Tuning a nanobody against a Thermosipho NUDIX hydrolase

A tryptophan is the most distinctive residue of this site on a NUDIX hydrolase from Thermosipho. It shares the surface with other nonpolar side chains and with a group of glutamates and lysines. The structures and binding outcomes here are computational predictions from modelled interfaces, not measured results.

Target sequence: MVIGANEYSILVPIIDKNYFLFEIRSKNIIQPGEVSFPGGKIEENETPVSCVIRETCEKIGTKPRIIKKMPLVVTPFNIVLHPFIGEIENKLNINKIEVETTFTAPIEIFKNPIYKNYLEVNVTPPRNFPFKLIPNGKNYNWRNGKYKVLFFKYKKHVIWGMTALIAHEAYKILKEGYL

Starting nanobody sequence: EVQLVESGGGVVQPGGSLRLSCAASGFTFSKEINYWYRQAAGIERELIASINRKGETFYVDSVKGRFTISRDNSENTMYLQMNSLRAEDTGLYYCAKISDGDGTIPGFSLSGSRVWGQGTLVTVSS

The predicted pose of the binder on its target:
Amino acid sequence: MVIGANEYSILVPIIDKNYFLFEIRSKNIIQPGEVSFPGGKIEENETPVSCVIRETCEKIGTKPRIIKKMPLVVTPFNIVLHPFIGEIENKLNINKIEVETTFTAPIEIFKNPIYKNYLEVNVTPPRNFPFKLIPNGKNYNWRNGKYKVLFFKYKKHVIWGMTALIAHEAYKILKEGYL
Amino acid sequence: EVQLVESGGGVVQPGGSLRLSCAASGFTFSKEINYWYRQAAGIERELIASINRKGETFYVDSVKGRFTISRDNSENTMYLQMNSLRAEDTGLYYCAKISDGDGTIPGFSLSGSRVWGQGTLVTVSS
């Protein structure tokens, strides 16, 4: 259990040996059209691995074989991710309520991003913040956060942000092992 | 505050039908994505049907063609019509809702939490 963050499990799915599978979020949910991995919030009394298997089954209708637990991903947005690499069979039942469609991209393209930079995450105290109670008051030196963003492109698809970062980290882990 | 209450479970012979109801309080079904799940003894809870805000539906293969999810927005009630019931349909049936968006960050989005009802028991036996 992590104080100050919600915990999610996600799958980096390997399909047909050399491809990652991505989902495109449905028009009927928030952030429509977003390229993401299967996954969701870890429920009470659920393990991260149980969560990722459940969410993958619910979204794309297949049970993954988990190969590797990746390092935790800590974000500046009160979210911690438990990423897993797993194999899936090329027999899917897409839940169109949540997933518009899926696509695949060769794992090798995630070696070199076409763009890398940082988003700045700033602290803005509320209007009634008690500045008199902290050192230097309104001149307090707030630490800003950074959010690393990568971009990859494959055919018509752009994979960016956290999805791209996780795909890149998965590529590195797989390159150290046998592909 | 947010509550889901299932009803309509019971004992039925194979090939029979049942209609389950899910009454909501504290939220409006038509503004949410909603689900029916089931749980057989000794097995994890499994999704069986979904309905979105527009009334579009999804069914897993094991129930497709036999079960129908629907919603009465004037009564704030969701239904599951179960036809051609089989012994393997025996289990505890739950309705659920999920809040989308709490896993959204730049370039990444995931499903949020689920809220569950207490379940209603369906037994299919001869």
């Amino acid at each position: 259990m992590v104080i100050g963050a919600n915990e999610y499990s996600i799958l980096v799915p390997i399909i047909d040996k050399n491809y990652f599978l991505f989902e495109i979020r449905s028009k009927n949910i928030i952030q429509p059209g977003e390229v993401s991995f299967p996954g969701g919030k870890i429920e009470e009394n659920e393990t991260p691995v149980s969560c990722v298997i459940r969410e993958t089954c619910e979204k794309i209708g297949t049970k993954p074989r988990i190969i590797k637990k990746m390092p935790l991903v800590v974000t500046p947005f009160n979210i911690v991710l438990h990423p897993f690499i797993g194999e899936i069979e090329n027999k899917l039942n897409i839940n169109k309520i949540e997933v518009e469609t899926t696509f695949t991209a060769p794992i090798e393209i995630f070696k070199n991003p076409i763009y890398k930079n940082y988003l700045e995450v700033n602290v803005t105290p509320p209007r009634n913040f008690p500045f008199k109670l902290i050192p230097n008051g309104k001149n307090y030196n707030w630490r800003n956060g950074k959010y690393k963003v990568l971009f990859f492109k494959y055919k018509k698809h752009v994979i960016w942000g956290m999805t791209a970062l996780i795909a890149h980290e998965a590529y590195k882990i797989l390159k150290e092992g046998y592909l | 505050e947010v509550q889901l209450v299932e009803s309509g479970g019971g004992v039925v012979q194979p090939g029979g039908s049942l209609r389950l109801s899910c009454a909501a309080s504290g939220f409006t079904f038509s503004k949410e994505i909603n689900y029916w799940y089931r749980q057989a003894a000794g097995i994890e809870r499994e999704l069986i049907a979904s309905i979105n805000r527009k009334g579009e539906t999804f069914y897993v293969d094991s129930v497709k063609g036999r079960f129908t999810i629907s919603r009465d927005n004037s009564e704030n009630t969701m239904y599951l019509q179960m036809n051609s019931l089989r012994a393997e349909d025996t289990g505890l049936y739950y309705c659920a809702k999920i809040s989308d968006g709490d896993g959204t960050i730049p370039g990444f989005s995931l499903s949020g939490s689920r809220v569950w009802g207490q379940g209603t028991l369906v037994t299919v036996s001869s």

Residues are numbered sequentially along each chain, not by an antibody scheme. Each trial mutates the running best, which at first is the starting nanobody, and its predicted outcome is stated relative to that design.

Trial 1. What does D100A + G107R do to the binder's CDR3 loop? Asp100 has no stable contact, while the Gly107 backbone hydrogen-bonds to target Glu34 and Thr163. Result: The variant is less likely to bind, by the model, and is set aside. Arg107 lies against target Trp160 without glycine's hydrogen bonds, and binder Pro106 loses target Leu119 and Tyr147. A large side chain may displace the loop, though D100A could also contribute.

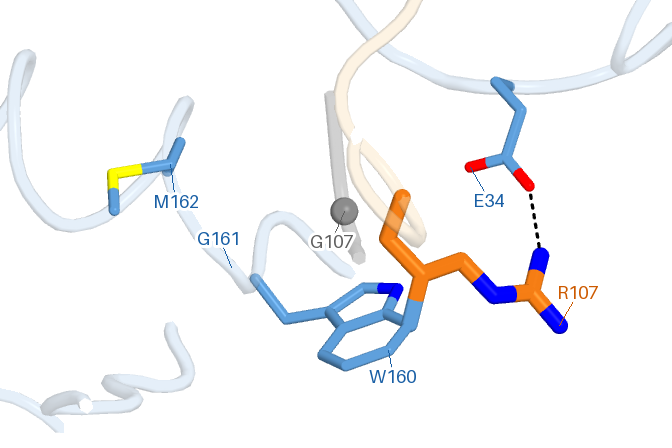
G107R, with the old side chain in gray, the new one in orange, and target Glu34, Trp160, Gly161 and Met162 in blue. Throughout, dashed lines are the polar contacts of just the one model drawn; the text goes by what most predictions agree on, which may be fewer bonds.

Trial 2. Binder Glu56, in CDR2, hydrogen-bonds to target Asn28. What follows when E56D shortens it by one carbon? Result: The mutation is predicted to be tolerated, and the running best stays. Asp56 loses the bond and only grazes target Ile97, which suggests that this bond contributes little.

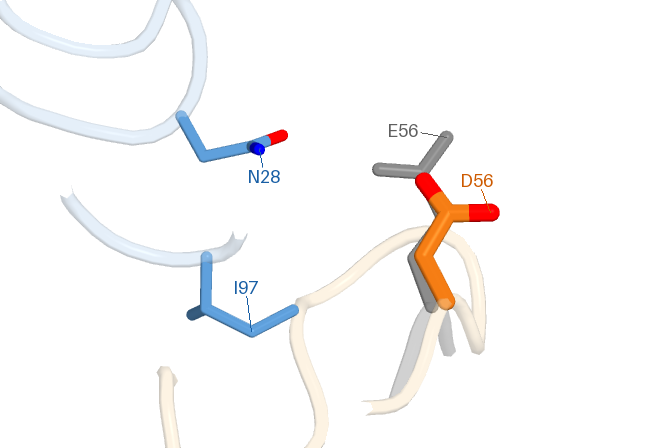
E56D beside target Asn28 and Ile97.

Trial 3. In CDR3, Asp102 has no lasting partner, whereas Pro106 rests against target Phe77, Leu119, Tyr147 and Trp160. How does D102R + P106G fare? Result: The calculation is indifferent, and the pair is not kept. Gly106 retains a backbone bond to target Met162 but none of the ring's packing. New hydrogen bonds, from binder Asn52 to target Asn28 and binder Ser109 to target Glu34, may compensate.

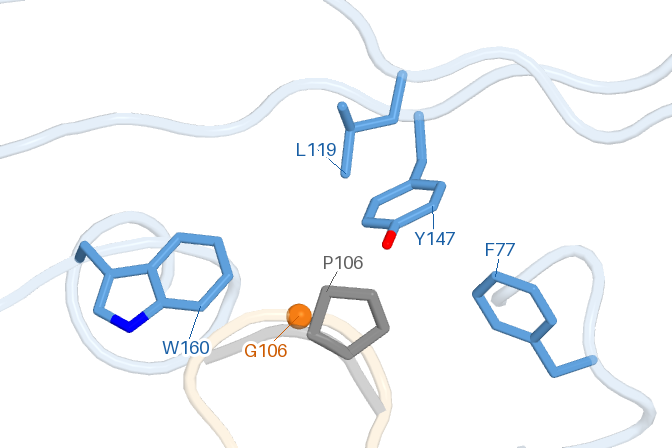
P106G with target Phe77, Leu119, Tyr147 and Trp160.

Trial 4. What happens with F108I + S111V in CDR3? Phe108 touches target Ile10, Phe37, Met162 and Thr163, and binder Ser111 hydrogen-bonds to target Lys41 and Lys59. Result: Predicted binding is about the same, so the running best is unchanged. Ile108 meets target Leu81 and Met162, while Val111 exchanges hydrogen bonds for packing against target Gly39, Gly40 and Lys59. The mutations may each be neutral, or they may cancel.

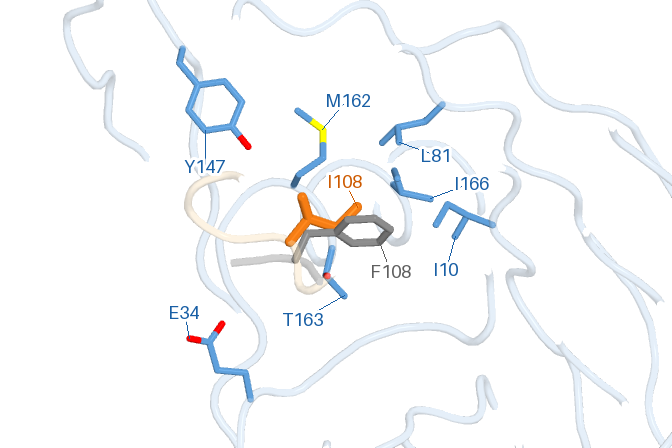
F108I among target residues including Ile10, Leu81, Met162 and Thr163.

Trial 5. Binder Phe108 occupies a largely nonpolar pocket that includes target Ile10, Phe37 and Met162. What does F108L do alone? Result: It is favored by the calculation and becomes the running best. Leu108 contacts target Ile10, Leu81 and Met162. Binder Ser109 gains a hydrogen bond to target Glu34, and binder Ser111 gains bonds to target Gly39 and Glu55. The smaller hydrophobic side chain probably lets the neighboring serines settle against their partners.

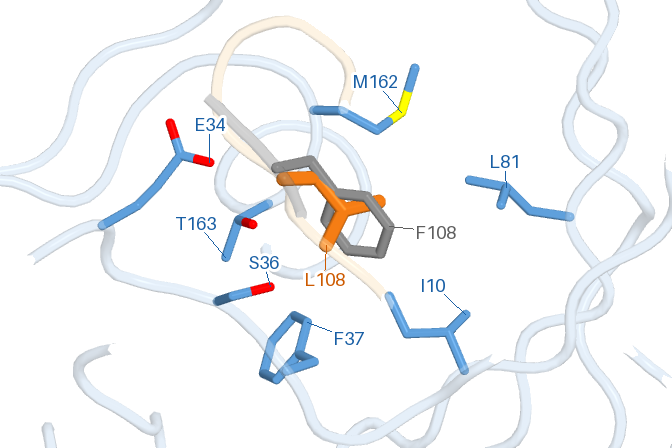
F108L with target Ile10, Glu34, Phe37, Leu81 and Met162.

Trial 6. The hydroxyl of binder Ser111 now bonds to target Glu55 and Lys59. How does S111K compare? Result: The variant is about as likely to bind, by the model, and serine stays. Lys111 preserves the backbone bonds to target Gly39 and Lys41 and forms salt bridges with Glu55, Glu58 and Glu98. The cost of stripping water from these charges may offset their attraction.

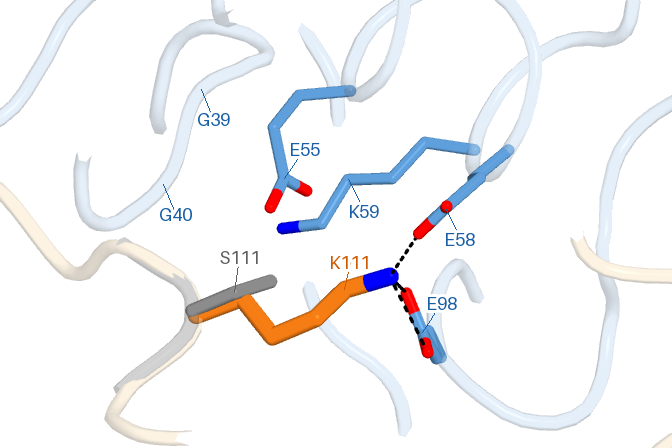
S111K near target Gly39, Glu55, Glu58, Lys59 and Glu98.

Trial 7. Arg114 in CDR3 forms salt bridges with target Glu43, Glu55 and Glu58, but also lies near the target's positive Arg54. What comes of R114N? Result: The mutation is predicted to be severely damaging and is dropped. Asn114 scarcely reaches target Glu43, and the bridges vanish. Attraction to the glutamates apparently outweighs any repulsion from Arg54.

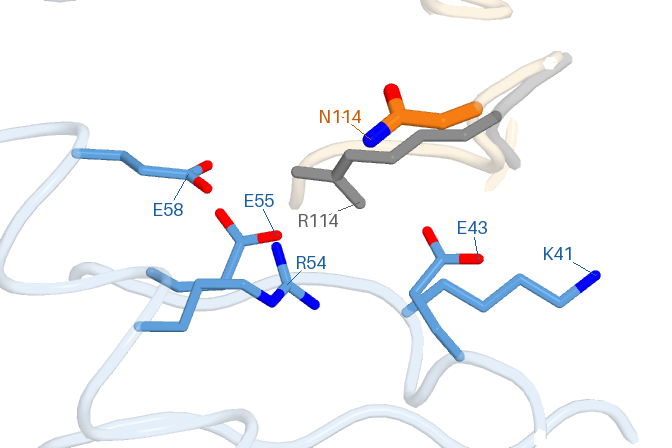
R114N with target Glu43, Arg54, Glu55 and Glu58.

Trial 8. Binder Leu108 sits in the nonpolar pocket, and Ser109 touches target Arg25 and bonds to Glu34 and Ser36. What is the effect of L108F + S109K? Result: This is expected to be a much weaker binder, and it is discarded. Phe108 resumes its earlier contacts, while Lys109 loses the Glu34 bond and lies against Arg25. Undoing trial 5 probably explains part of the loss, and putting lysine beside arginine may add to it.

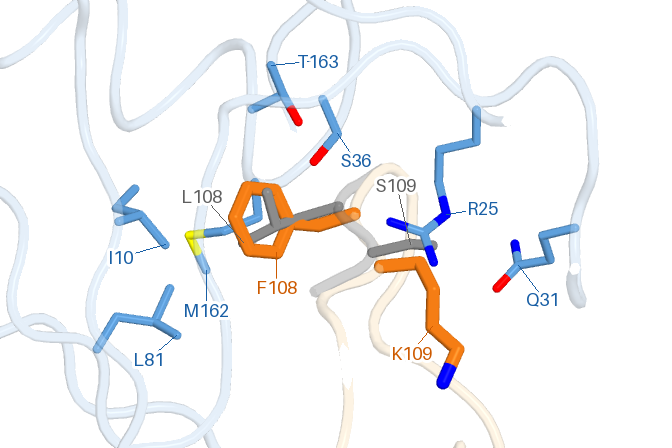
L108F + S109K with target Ile10, Arg25, Ser36, Leu81 and Met162.

Trial 9. How does K54Q + L108Y perform? Lys54 in CDR2 hydrogen-bonds to target Asn28, and binder Leu108 contacts target Ile10, Leu81 and Met162. Result: The pair is disfavored by the calculation and left behind. Gln54 only brushes Asn28. Tyr108 bonds to the backbone of target Phe37, but binder Ser109 loses its bond to target Glu34. This fits a preference for leucine over an aromatic ring, although K54Q may share the blame.

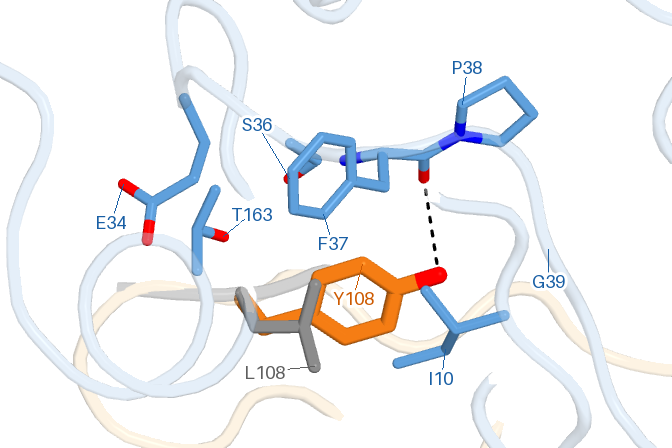
L108Y beside target Ile10, Glu34, Ser36 and Phe37.

Trial 10. Asn52 in CDR2 touches target Ile97, and Ile105 in CDR3 touches target Phe77 and Met162. What does N52S + I105L bring? Result: Predicted to be advantageous, the pair enters the running best. Ser52 keeps the Ile97 contact, and Leu105 spreads across target Thr75, Phe77, Ile79 and Leu81, although some polar contacts elsewhere lapse. Leucine's shape may suit this nonpolar patch, but neither mutation is tested alone.

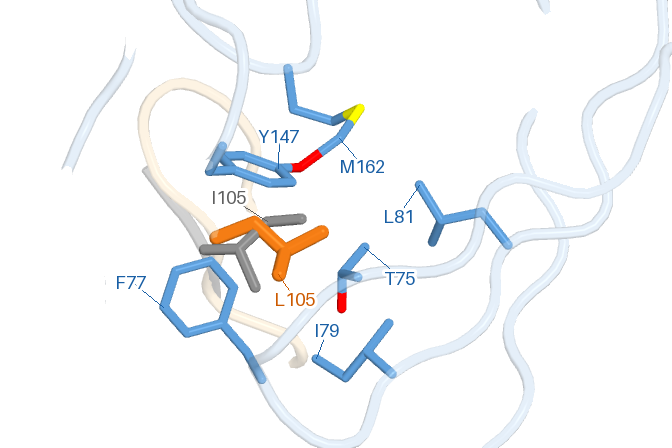
I105L with target Thr75, Phe77, Ile79, Leu81 and Met162.

Trial 11. Ser50 in CDR2 grazes target Asn95 and Ile97, and Gly112 in CDR3 grazes target Lys41. What about S50V + G112D? Result: The pair is predicted to be tolerated, without replacing the running best. Val50 rests on Ile97, while Asp112 makes only glancing contact with target Tyr8 and Lys41. An acid placed near a lysine does not necessarily form a salt bridge.

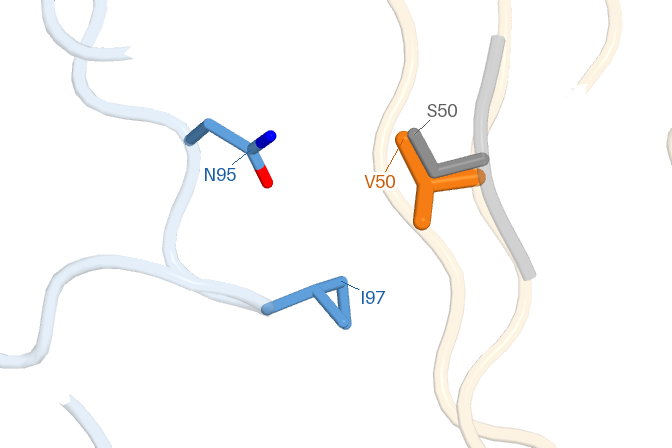
S50V next to target Asn95 and Ile97.

Trial 12. What follows from Y59P + S111M? Tyr59 in CDR2 lightly touches target Asn93, and the side chain of binder Ser111 bonds to target Glu55 and Lys59. Result: By the model, the variant is less likely to bind, and it is not kept. Met111 trades those bonds for contact with target Ile29 and Glu98, binder Pro59 has no stable partner, and binder Phe58 loses Asn93. Since other replacements at 111 are tolerated, proline may be disturbing CDR2, but the effects cannot be separated.

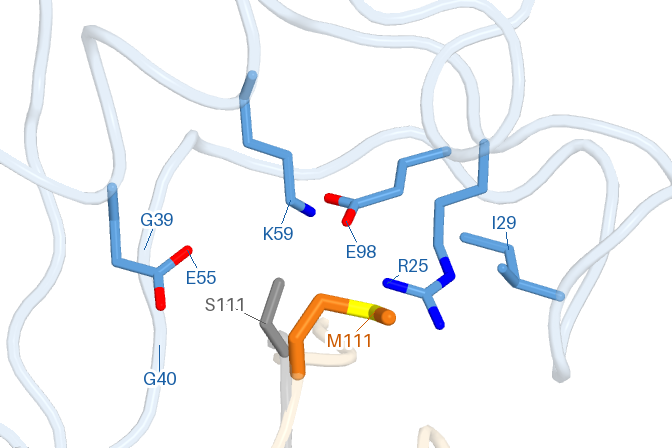
S111M with target Ile29, Glu55, Lys59 and Glu98.

Trial 13. Tyr35 in CDR1 hydrogen-bonds to target Glu98. How does a positive charge, Y35K, fare here? Result: The calculation shows no clear preference, and tyrosine remains. Lys35 forms salt bridges with target Glu58 and Glu98. As in trial 6, ion pairs seem to be worth about as much as the neutral hydrogen bonding they replace.

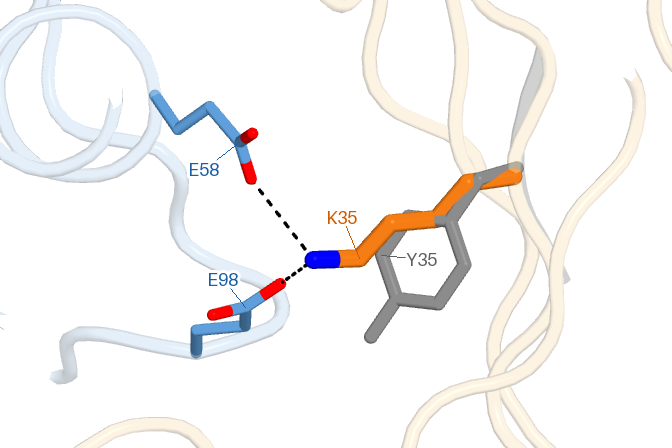
Y35K with target Glu58 and Glu98.

Trial 14. Binder Ser50 lies at the edge of contact with target Asn95 and Ile97, and Ser113 in CDR3 bonds to target Lys41. What does S50F + S113D do? Result: It is strongly disfavored by the calculation and is dropped. The model cannot place this binder reliably, so no contacts explain the loss. Crowding by the phenyl ring and repulsion between aspartate and the target's glutamates are both only conjectures.

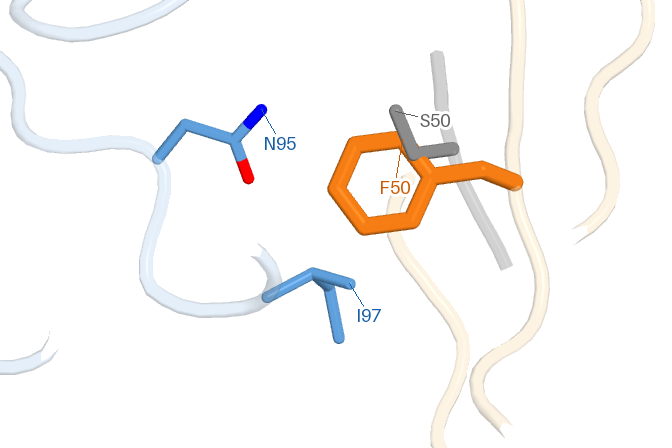
S50F with target Asn95 and Ile97.

Trial 15. The backbone of binder Gly107 bonds to target Thr163, and binder Ser113 bonds to target Lys41. How does G107F + S113H compare? Result: The variant is expected to be a weaker binder, so the running best stands. Phe107 covers target Phe77, Leu119, Tyr147 and Trp160, but binder Leu105 and Pro106 lose some packing. His113 touches Lys41 without a hydrogen bond. As in trial 1, bulk at 107 may displace its neighbors, though a second mutation again clouds the inference.

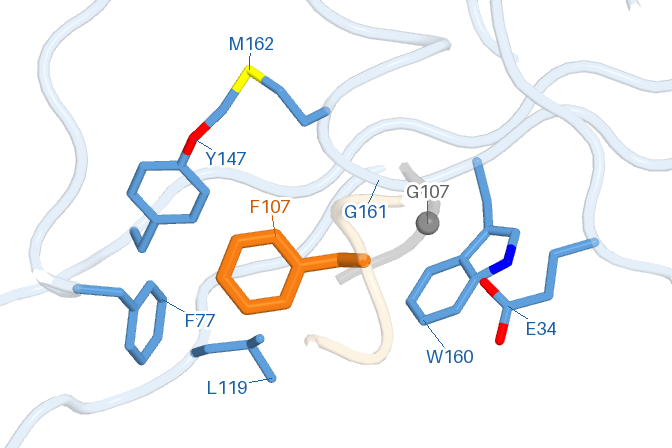
G107F among target Phe77, Leu119, Tyr147 and Trp160.

Trial 16. What happens with S113Q + R114K? Binder Ser113 bonds to target Lys41, and binder Arg114 now pairs with target Glu58 and Glu98. Result: The pair is predicted to be tolerated but is not carried forward. Gln113 maintains the Lys41 bond, and Lys114 maintains the Glu58 bridge. Taken with trial 7, this suggests that 114 needs a long, positive side chain more than arginine specifically.

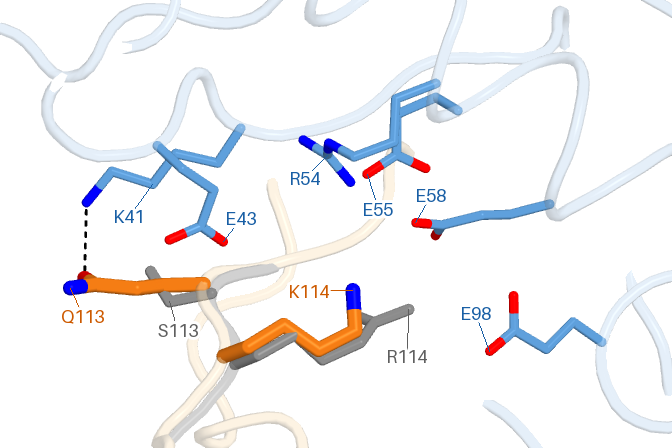
S113Q + R114K with target Lys41, Glu43, Glu58 and Glu98.

Trial 17. Phe58 in CDR2 lies against target Asn93, Asn95 and Ile97. What is the effect of F58L? Result: The variant is far less likely to bind, by the model, and phenylalanine stays. Leu58 touches target Asn95, Lys96 and Ile97 but not Asn93, and binder Ser52 loses Ile97. A broad, flat ring may support this target loop better, although the modest contact changes do not fully explain so large a loss.

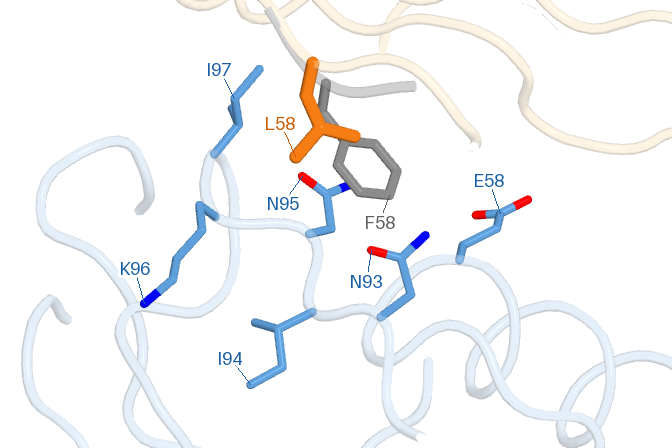
F58L beside target Asn93, Ile94, Asn95, Lys96 and Ile97.

Trial 18. Asn34 in CDR1 has no stable target contact, and Gly103 in CDR3 just brushes target Tyr8 and Ile79. How does N34M + G103I fare? Result: The pair is favored by the calculation and joins the running best. Ile103 packs against Tyr8 and Ile79, and binder Asp100 gains a salt bridge with target Lys41. Added nonpolar contact is a plausible cause, but Met34, which has no target partner, could help from within the nanobody.

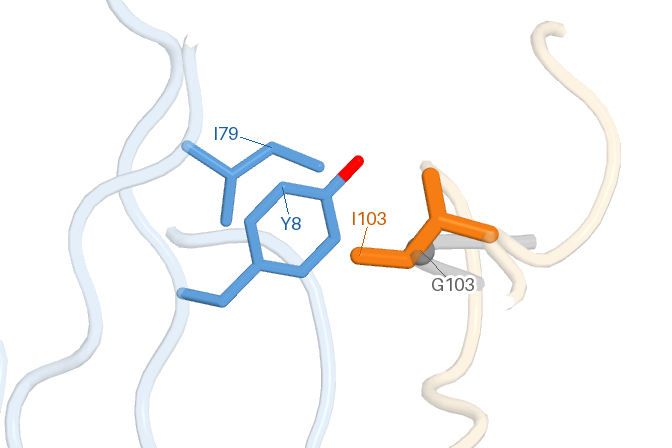
G103I with target Tyr8 and Ile79.

The overall best carries N34M + N52S + G103I + I105L + F108L. It is expected to be a much stronger binder than the start, and its interface is modelled with confidence.

Final sequence: EVQLVESGGGVVQPGGSLRLSCAASGFTFSKEIMYWYRQAAGIERELIASISRKGETFYVDSVKGRFTISRDNSENTMYLQMNSLRAEDTGLYYCAKISDGDITLPGLSLSGSRVWGQGTLVTVSS

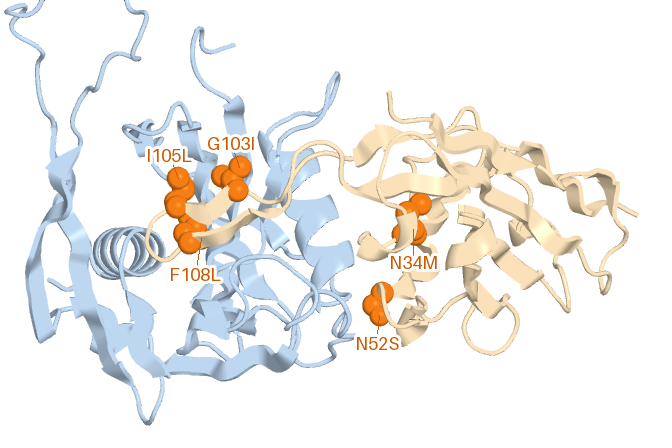
The whole final complex, with the target in pale blue, the binder in pale orange, and side chains that differ from the start as orange spheres.

The predictions favor a binder whose CDR3 lays aliphatic side chains on the target's nonpolar surface. The clearest case is Leu108, near target Met162. Binder Leu105, on target Phe77, Ile79 and Leu81, and binder Ile103, on target Tyr8 and Ile79, fit the pattern, though each arrives with another mutation. Small residues at binder positions 107 and 109 appear to preserve hydrogen bonds to target Thr163 and Glu34. Beyond that stretch, the model favors phenylalanine at binder position 58 against the target loop from Asn93 to Ile97, and arginine or lysine at 114 facing the target's glutamates.

Binder positions 35, 56, 106 and 111 accept some substitutions, and extra salt bridges from 35 or 111 bring no predicted gain. The calculations argue most directly against leucine at 58 and a short, neutral residue at 114, and also against aromatic rings at 108. On the weaker evidence of paired mutations, they discourage bulk at 107, lysine at 109, and the combinations Y59P + S111M and S50F + S113D.